Minibinder design against a Thermodesulfobacterium hemerythrin-like protein

The binder covered two helical stretches of the target, a hemerythrin-like domain-containing protein from Thermodesulfobacterium, and the short loop between them. This surface had a largely hydrophobic middle, bordered by polar and charged side chains. All structures and binding effects here were computed, and nothing was tested in the laboratory.

Target: MPFLEWNDNFLTGIKEIDQQHKKMFNMVNALYEAVRLKVDKKFLINSINTLNNYFETHFKFEEELLERYGYPEIEKHKEEHEGFKRSFKELIDQEEVNFSEVLKHLKNWWVSHLLVHDKKYGNFLAGKINSQ

Starting binder (94 residues): DDDDRRVEIDEDDEDGDRRRRLVARRIEDEDDDDARVEFDLETRRRGEPEPVRARAVAYLKRSRPPAFPRVARIMFAFYSAAVDMNVPLAFDFV

Co-folded model of the target and the binder:
């Protein structure tokens, strides 16, 4: 059973976003597996840094899309992203990274963010993107 | 025979626009507790003459059951996602 279990409740209805979210779930599940297999620390840190690069690019893509279509709560949404980037950085910048805490934070934050915040913009954008 | 020391993953993406290949090789030194795993990765996009390549390394304890094919799948997941988004792989070596 995967650490992050995908289901259709996570869909925003925006194809590129949903594909990016699914790939992110795959990477988080891969990180979980790597921790369980006790691969070397350098591999784990490189995995986390790759994941961080992915998050930043994903957030930029999402924010540009929301800006393009005039999402009213975009500033609040950006604040959610900045909060995550800061809290994630605090966890991974420690001398001895606690990978269990990293994984718990990833799961708790991303599940909540998708189901609450990304769903909201999906509902807002549904008529705007499909009308074109 | 060589499935314990070499794994190859070669898959098209969902839309067939890209083909991603990973070759993992496990290298053991009898004097070391760890096995070194080297990954060669490439993505070929439809219509492009040259693939994009990457390399990575990991180490696995030999005293634990070998997880080599699972580690290859882990690397493939990170590589696939990073290439899809043109994000830097933190694994690039040599």
């Amino acid at each position: 059973m995967p650490f992050l279990e995908w289901n259709d409740n996570f869909l925003t209805g925006i194809k590129e976003i949903d594909q990016q979210h699914k790939k992110m779930f795959n990477m988080v599940n891969a990180l979980y597996e790597a921790v369980r297999l006790k691969v070397d620390k350098k591999f784990l840190i490189n995995s986390i840094n790759t994941l961080n690069n992915y998050f930043e690019t994903h957030f930029k893509f999402e924010e540009e899309l929301l800006e393009r279509y005039g999402y009213p709560e975009i500033e609040k949404h950006k604040e959610e992203h900045e909060g995550f980037k800061r809290s994630f950085k605090e966890l991974i910048d420690q001398e001895e990274v606690n990978f269990s805490e990293v994984l718990k934070h990833l799961k708790n934050w991303w599940v909540s963010h998708l189901l609450v915040h990304d769903k909201k913009y999906g509902n807002f954008l549904a008529g705007k993107i499909n009308s074109q | 025979d060589d499935d314990d020391r070499r794994v190859e993953i070669d898959e098209d993406d969902e839309d067939g626009d890209r083909r991603r290949r990973l070759v993992a090789r496990r290298i053991e030194d009898e004097d070391d507790d760890d096995a070194r795993v080297e990954f060669d990765l490439e993505t070929r996009r439809r219509g492009e003459p040259e693939p994009v390549r990457a390399r990575a390394v990991a180490y696995l304890k030999r005293s634990r059951p070998p997880a080599f094919p699972r580690v290859a799948r882990i690397m493939f997941a990170f590589y696939s996602a990073a290439v899809d988004m043109n994000v830097p792989l933190a694994f690039d070596f040599v």

The binder met the target mainly through its helix, its fourth strand and a C-terminal loop. Each variant was compared with the parent, meaning the best design up to that point.

1. The I74Y and P88N variant, modelled with the target, was seemingly a weaker binder than the parent. In the binder's helix, I74 had rested on target A30, E33, A34 and F43, whereas tyrosine kept only A30 and E33. Loop residue N88 retained the backbone hydrogen bond to target N53 but lost proline's packing. Either loss could have mattered.

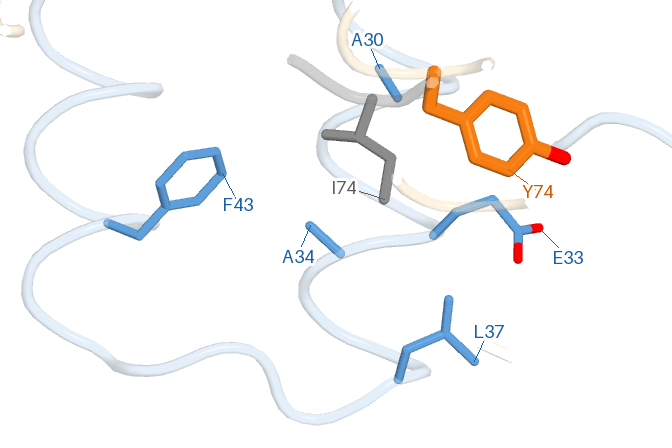
I74Y near target A30, E33, A34 and F43, with the old side chain gray, the new one orange and target residues blue. Only one of the repeated predictions is pictured each time, with dashes for its possible hydrogen bonds; a bond that most other predictions lack is treated as absent in the text.

2. After L60K, the binder was predicted to hold the target far more loosely. On the fourth strand, leucine had lain against target V39, while lysine found no lasting partner, and binder I74 also left target F43. A charged side chain probably suited this nonpolar spot poorly.

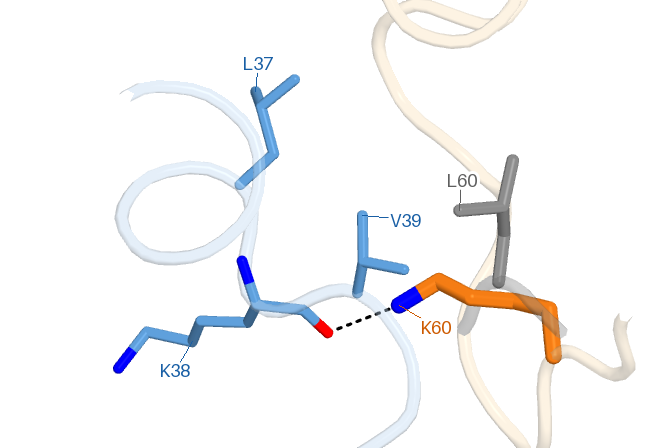
L60K beside target L37, K38 and V39.

3. R70A left the binder about as sticky in the model, and the parent was kept. The helix arginine had formed a salt bridge with target E33 and leaned on L37; alanine only grazed that area. Relief from the like charge of target R36, or new salt bridges elsewhere, may have offset the loss.

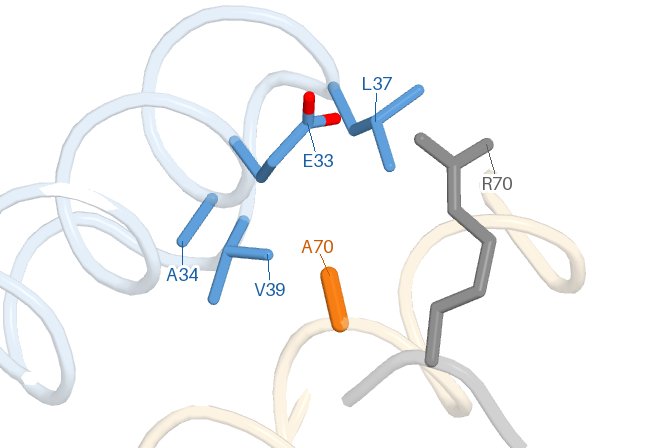
R70A beside target E33, A34, L37 and V39.

4. The Y59M and A90Y variant was predicted to bind much like the parent, which stayed. Methionine gave up the fourth strand's contact with target D40. In the loop, Y90 still lay against target N46 and N49, with its backbone hydrogen bond moving from T50 to N46. New polar contacts elsewhere may have compensated.

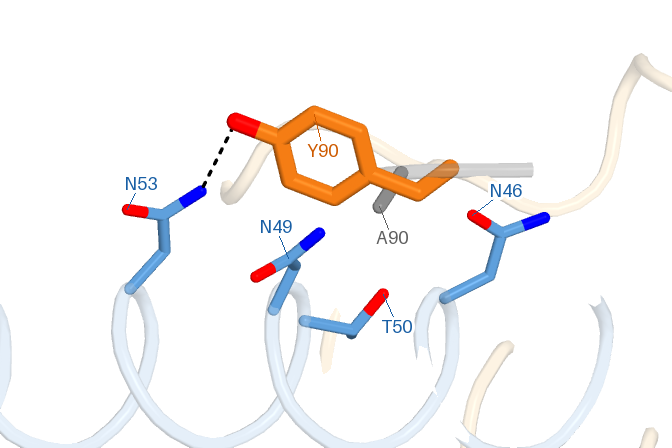
A90Y among target N46, N49, T50 and N53.

5. After M75I and F91L, the modelled grip was looser. Helix position 75 touched target F43 with either side chain. In the loop, leucine kept target F43 and N46 but no longer reached S47, suggesting that it filled less of the space than the ring had, though M75I may have contributed.

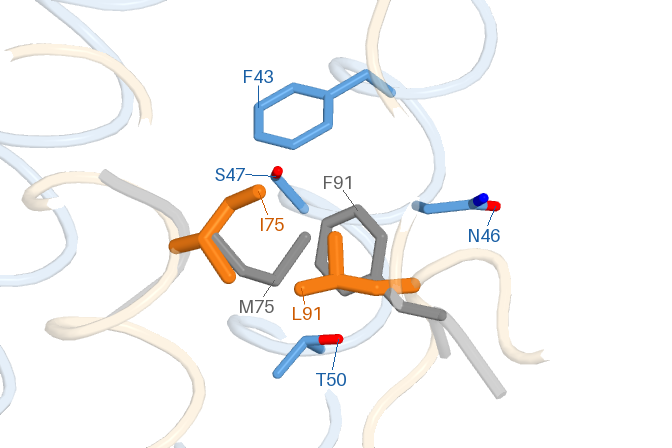
F91L and M75I near target F43, N46, S47 and T50.

6. Y59E made the binder no more or less sticky by prediction, and was not kept. Glutamate lost tyrosine's packing on target D40 but preserved the backbone hydrogen bond, which needs no particular side chain.

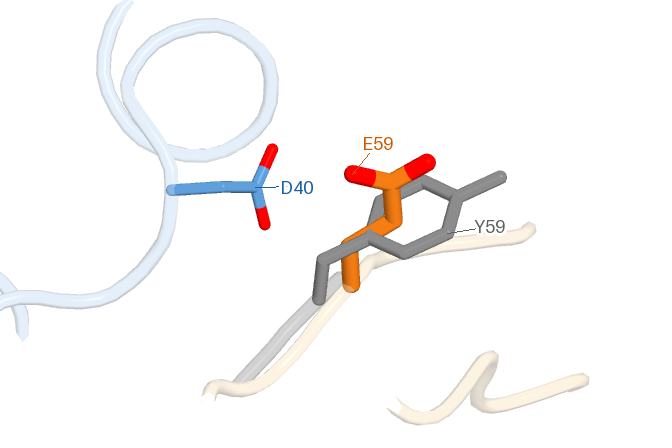
Y59E beside target D40.

7. The R73P variant was a stronger binder in the model and became the parent. Neither side chain at this helix position made lasting contact with the target. Elsewhere, binder S80 gained a hydrogen bond to target K23, and binder V71 left target F43. Proline restricts the backbone and might have adjusted the helix, but the contacts gave no clear explanation.

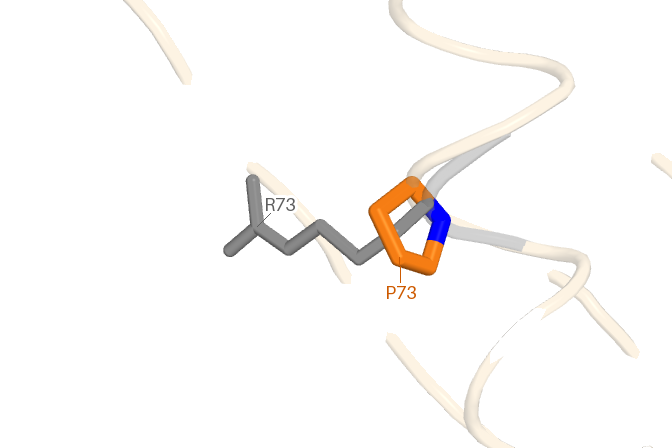
R73P, with no target residue close enough to be drawn.

8. After R70Y and A90S, the binder was expected to hold on far more loosely. Y70 stayed on target L37 without the salt bridge to E33, and S90 kept its backbone hydrogen bond to target T50 but stopped packing there. Since R70A had been tolerated, the missing salt bridge was an unlikely sole cause; tyrosine's bulk or serine's polarity may have mattered.

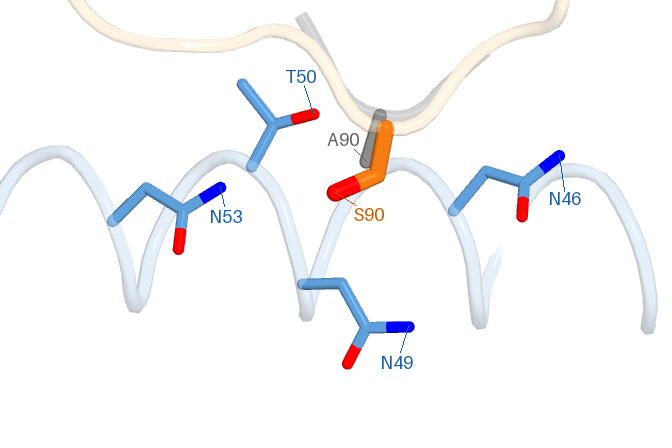
A90S among target N46, N49, T50 and N53.

9. A58E with R64K rendered the binder much less sticky in the prediction, and the complex could not be placed reliably. On the fourth strand, A58 had sat against target F43, while loop residue R64 had no regular partner. A larger, charged group against that ring was the likelier problem, although it was not tested alone.

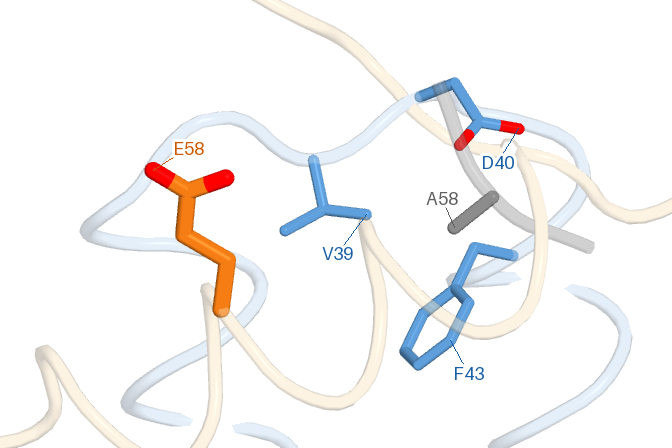
A58E superimposed on the parent's pose, near target V39, D40 and F43.

10. The A77R and F78L variant was a weaker binder as modelled. In the helix, F78 had spanned target M27, A30, L31, S47 and T50, and leucine lost M27 and T50. Arginine rested on target A30, which alanine had only brushed, but this apparently did not make up for the smaller neighbor. Binder Y59 also lost its hydrogen bonds to target D40.

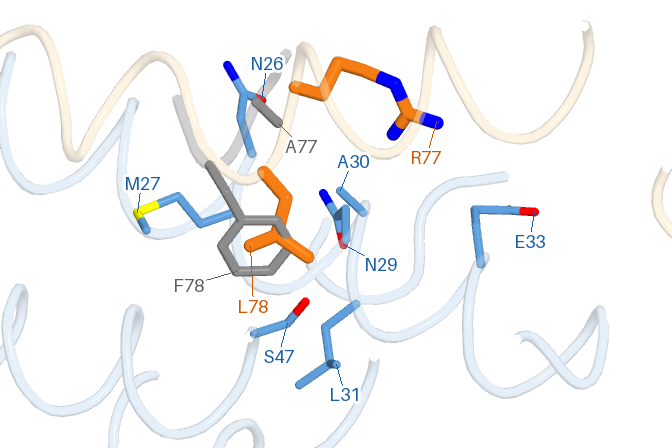
F78L and A77R near target M27, A30, L31 and S47.

11. After A77K and F78Y, the predicted hold was far looser. Lysine, like alanine, only skimmed the target. Tyrosine formed a hydrogen bond to the backbone of target M27 but lost L31. Its hydroxyl may have been awkward in this mostly nonpolar site, though the lysine could have shared the cost.

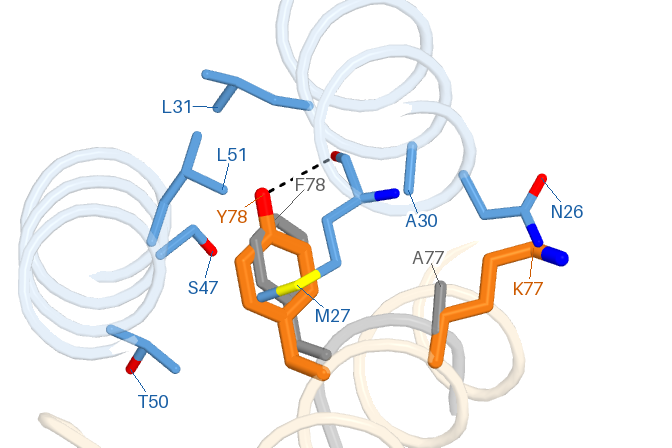
F78Y and A77K near target M27, A30, L31, S47 and T50.

12. A81I with D92K made the binder much less sticky in the model. In the helix, isoleucine touched the same target residues as alanine (K23, M27 and Y54), so its bulk added no partners. In the loop, D92 had formed a salt bridge with target K42; lysine removed it and put a like charge nearby. Crowding and charge reversal were both plausible causes.

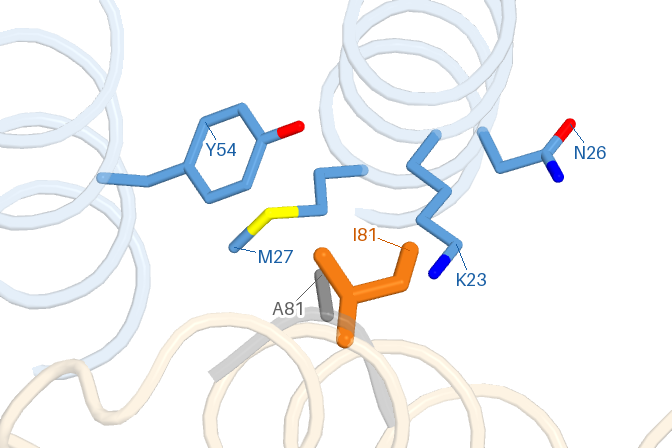
A81I beside target K23, M27 and Y54.

13. The A77F and L89M variant was predicted to be a far weaker binder. Phenylalanine settled on target N26 and A30, while loop position 89 still scarcely reached target T50. Binder Y59 lost its hold on target D40, suggesting that extra bulk in the helix may have shifted the binder.

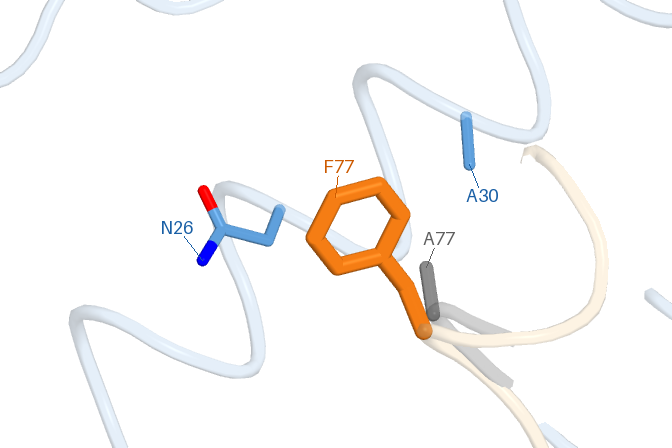
A77F beside target N26 and A30.

14. After K61P and S80T, the binder held on more tightly in the model, and this variant became the parent. On the fourth strand, proline lay against target K38, where lysine had found no partner, and binder R64 now reached K38 too. In the helix, T80 gave up serine's hydrogen bond to target K23, while binder E14 gained one to target Q19. Less positive charge near K38 may have helped, but the replacements were not separated.

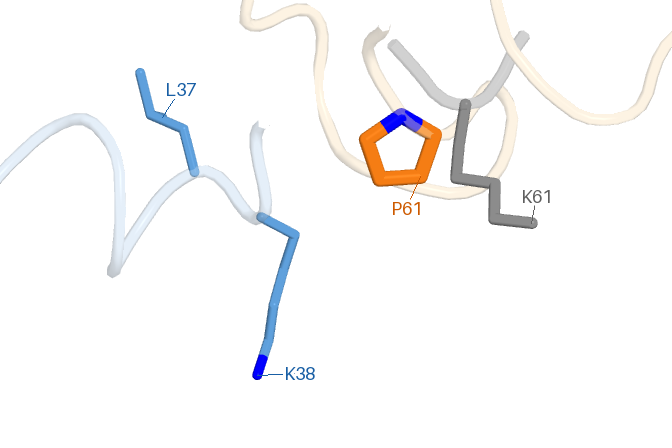
K61P beside target L37 and K38.

15. F39N with L89T rendered the binder far less sticky by prediction, leaving no trustworthy placement on the target. Binder F39, on the third strand, had only grazed target F43, as L89 had target T50. Such light contacts did not explain the drop; losing two hydrophobic side chains may have unsettled the binder's own fold.

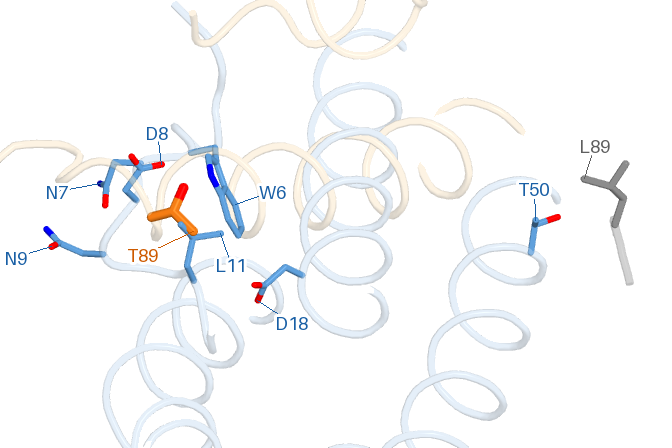
L89T superimposed on the parent's pose, with target W6, N7, D8, N9, L11, D18 and T50.

16. The F91L variant, modelled this time without M75I, was a far weaker binder. The loop's phenylalanine had lain against target F43, N46 and S47, whereas leucine made no lasting contact. As in variant 5, leucine seemed a poor substitute for the broad, flat ring.

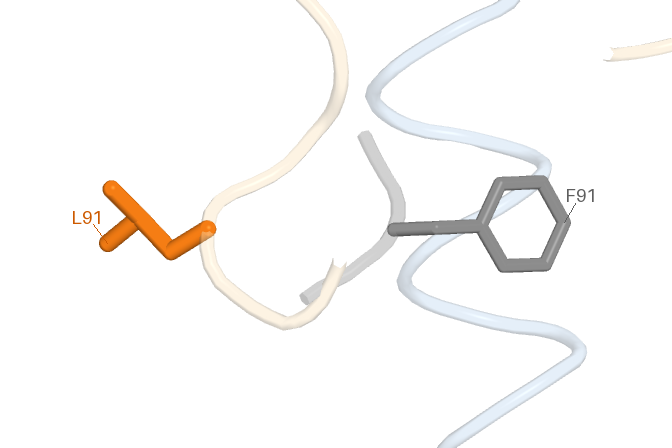
F91L with the parent laid onto the variant's pose and no target residue close enough to be drawn.

17. After Y59M and F78E, the expected hold was far looser, and the binding geometry was uncertain. Y59 had contacted target D40, but methionine had been tolerated there in variant 4. The likelier cause was a carboxylate, which is costly to bury, replacing the ring that sat on target M27, A30 and L31.

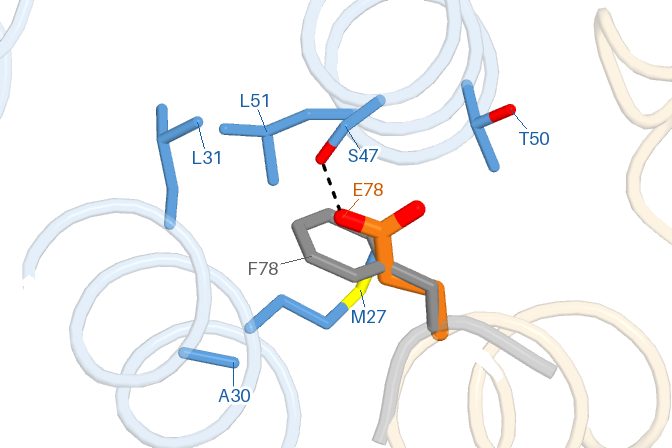
F78E among target M27, A30, L31, S47 and T50.

18. A67V with R70K made the binder much less sticky in the model. Both helix positions still touched target L37, but lysine lost the salt bridge to E33 while remaining near R36. Unlike alanine in variant 3, it thus kept the repulsion without the attraction, which may have hurt, as may valine's extra bulk.

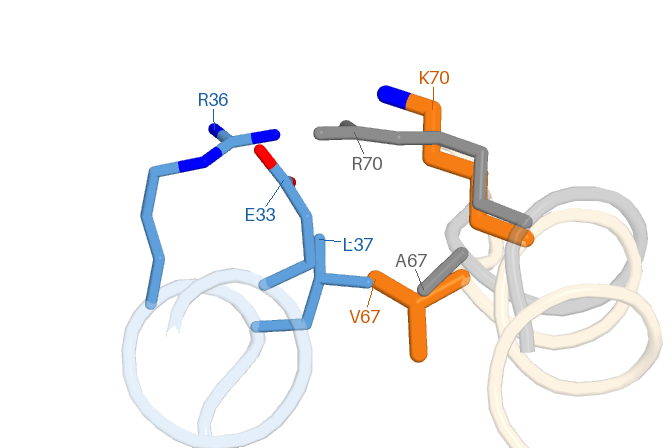
R70K and A67V beside target E33, R36 and L37.

19. The D13S and R64M variant was predicted to be a stronger binder and was kept. Position 13, on the first strand, had no lasting target contact before or after. In the loop, R64 had pressed on the like-charged target K38; methionine kept that packing without the charge and added L37. This plausibly explained the gain, although D13S was not ruled out.

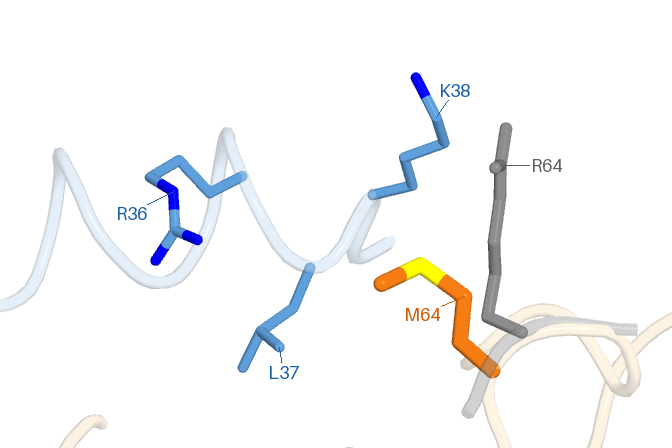
R64M beside target R36, L37 and K38.

Variant 19 was the best design overall, carrying D13S, K61P, R64M, R73P and S80T. It was predicted to bind far better than the starting design, with a confidently modelled interface.

Final binder: DDDDRRVEIDEDSEDGDRRRRLVARRIEDEDDDDARVEFDLETRRRGEPEPVRARAVAYLPRSMPPAFPRVAPIMFAFYTAAVDMNVPLAFDFV

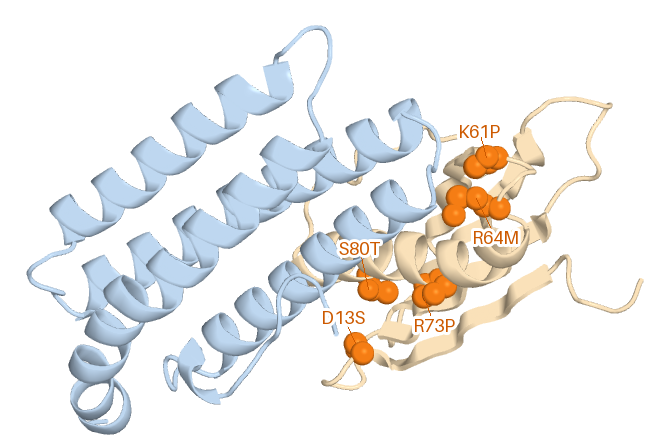
The final complex, with the target pale blue, the binder pale orange and side chains that differ from the start as orange spheres.

The predictions favored a hydrophobic center: binder F78 over target M27, A30 and L31, with I74 and F91 against target F43. They also favored nonpolar side chains along the target's L37, K38 and V39, supplied by binder L60, P61 and M64. The evidence was cleanest for L60 and F91, each replaced alone; most other preferences rested on paired replacements.

At the edges, the favored designs kept alanine at binder positions 58, 67, 77 and 81, and D92 opposite target K42. The Y59 side chain and the R70 salt bridge appeared dispensable. The patterns to avoid were charge on the hydrophobic center, positive side chains along the target's K38 loop, extra bulk at those alanines, and leucine in place of the rings at 78 and 91.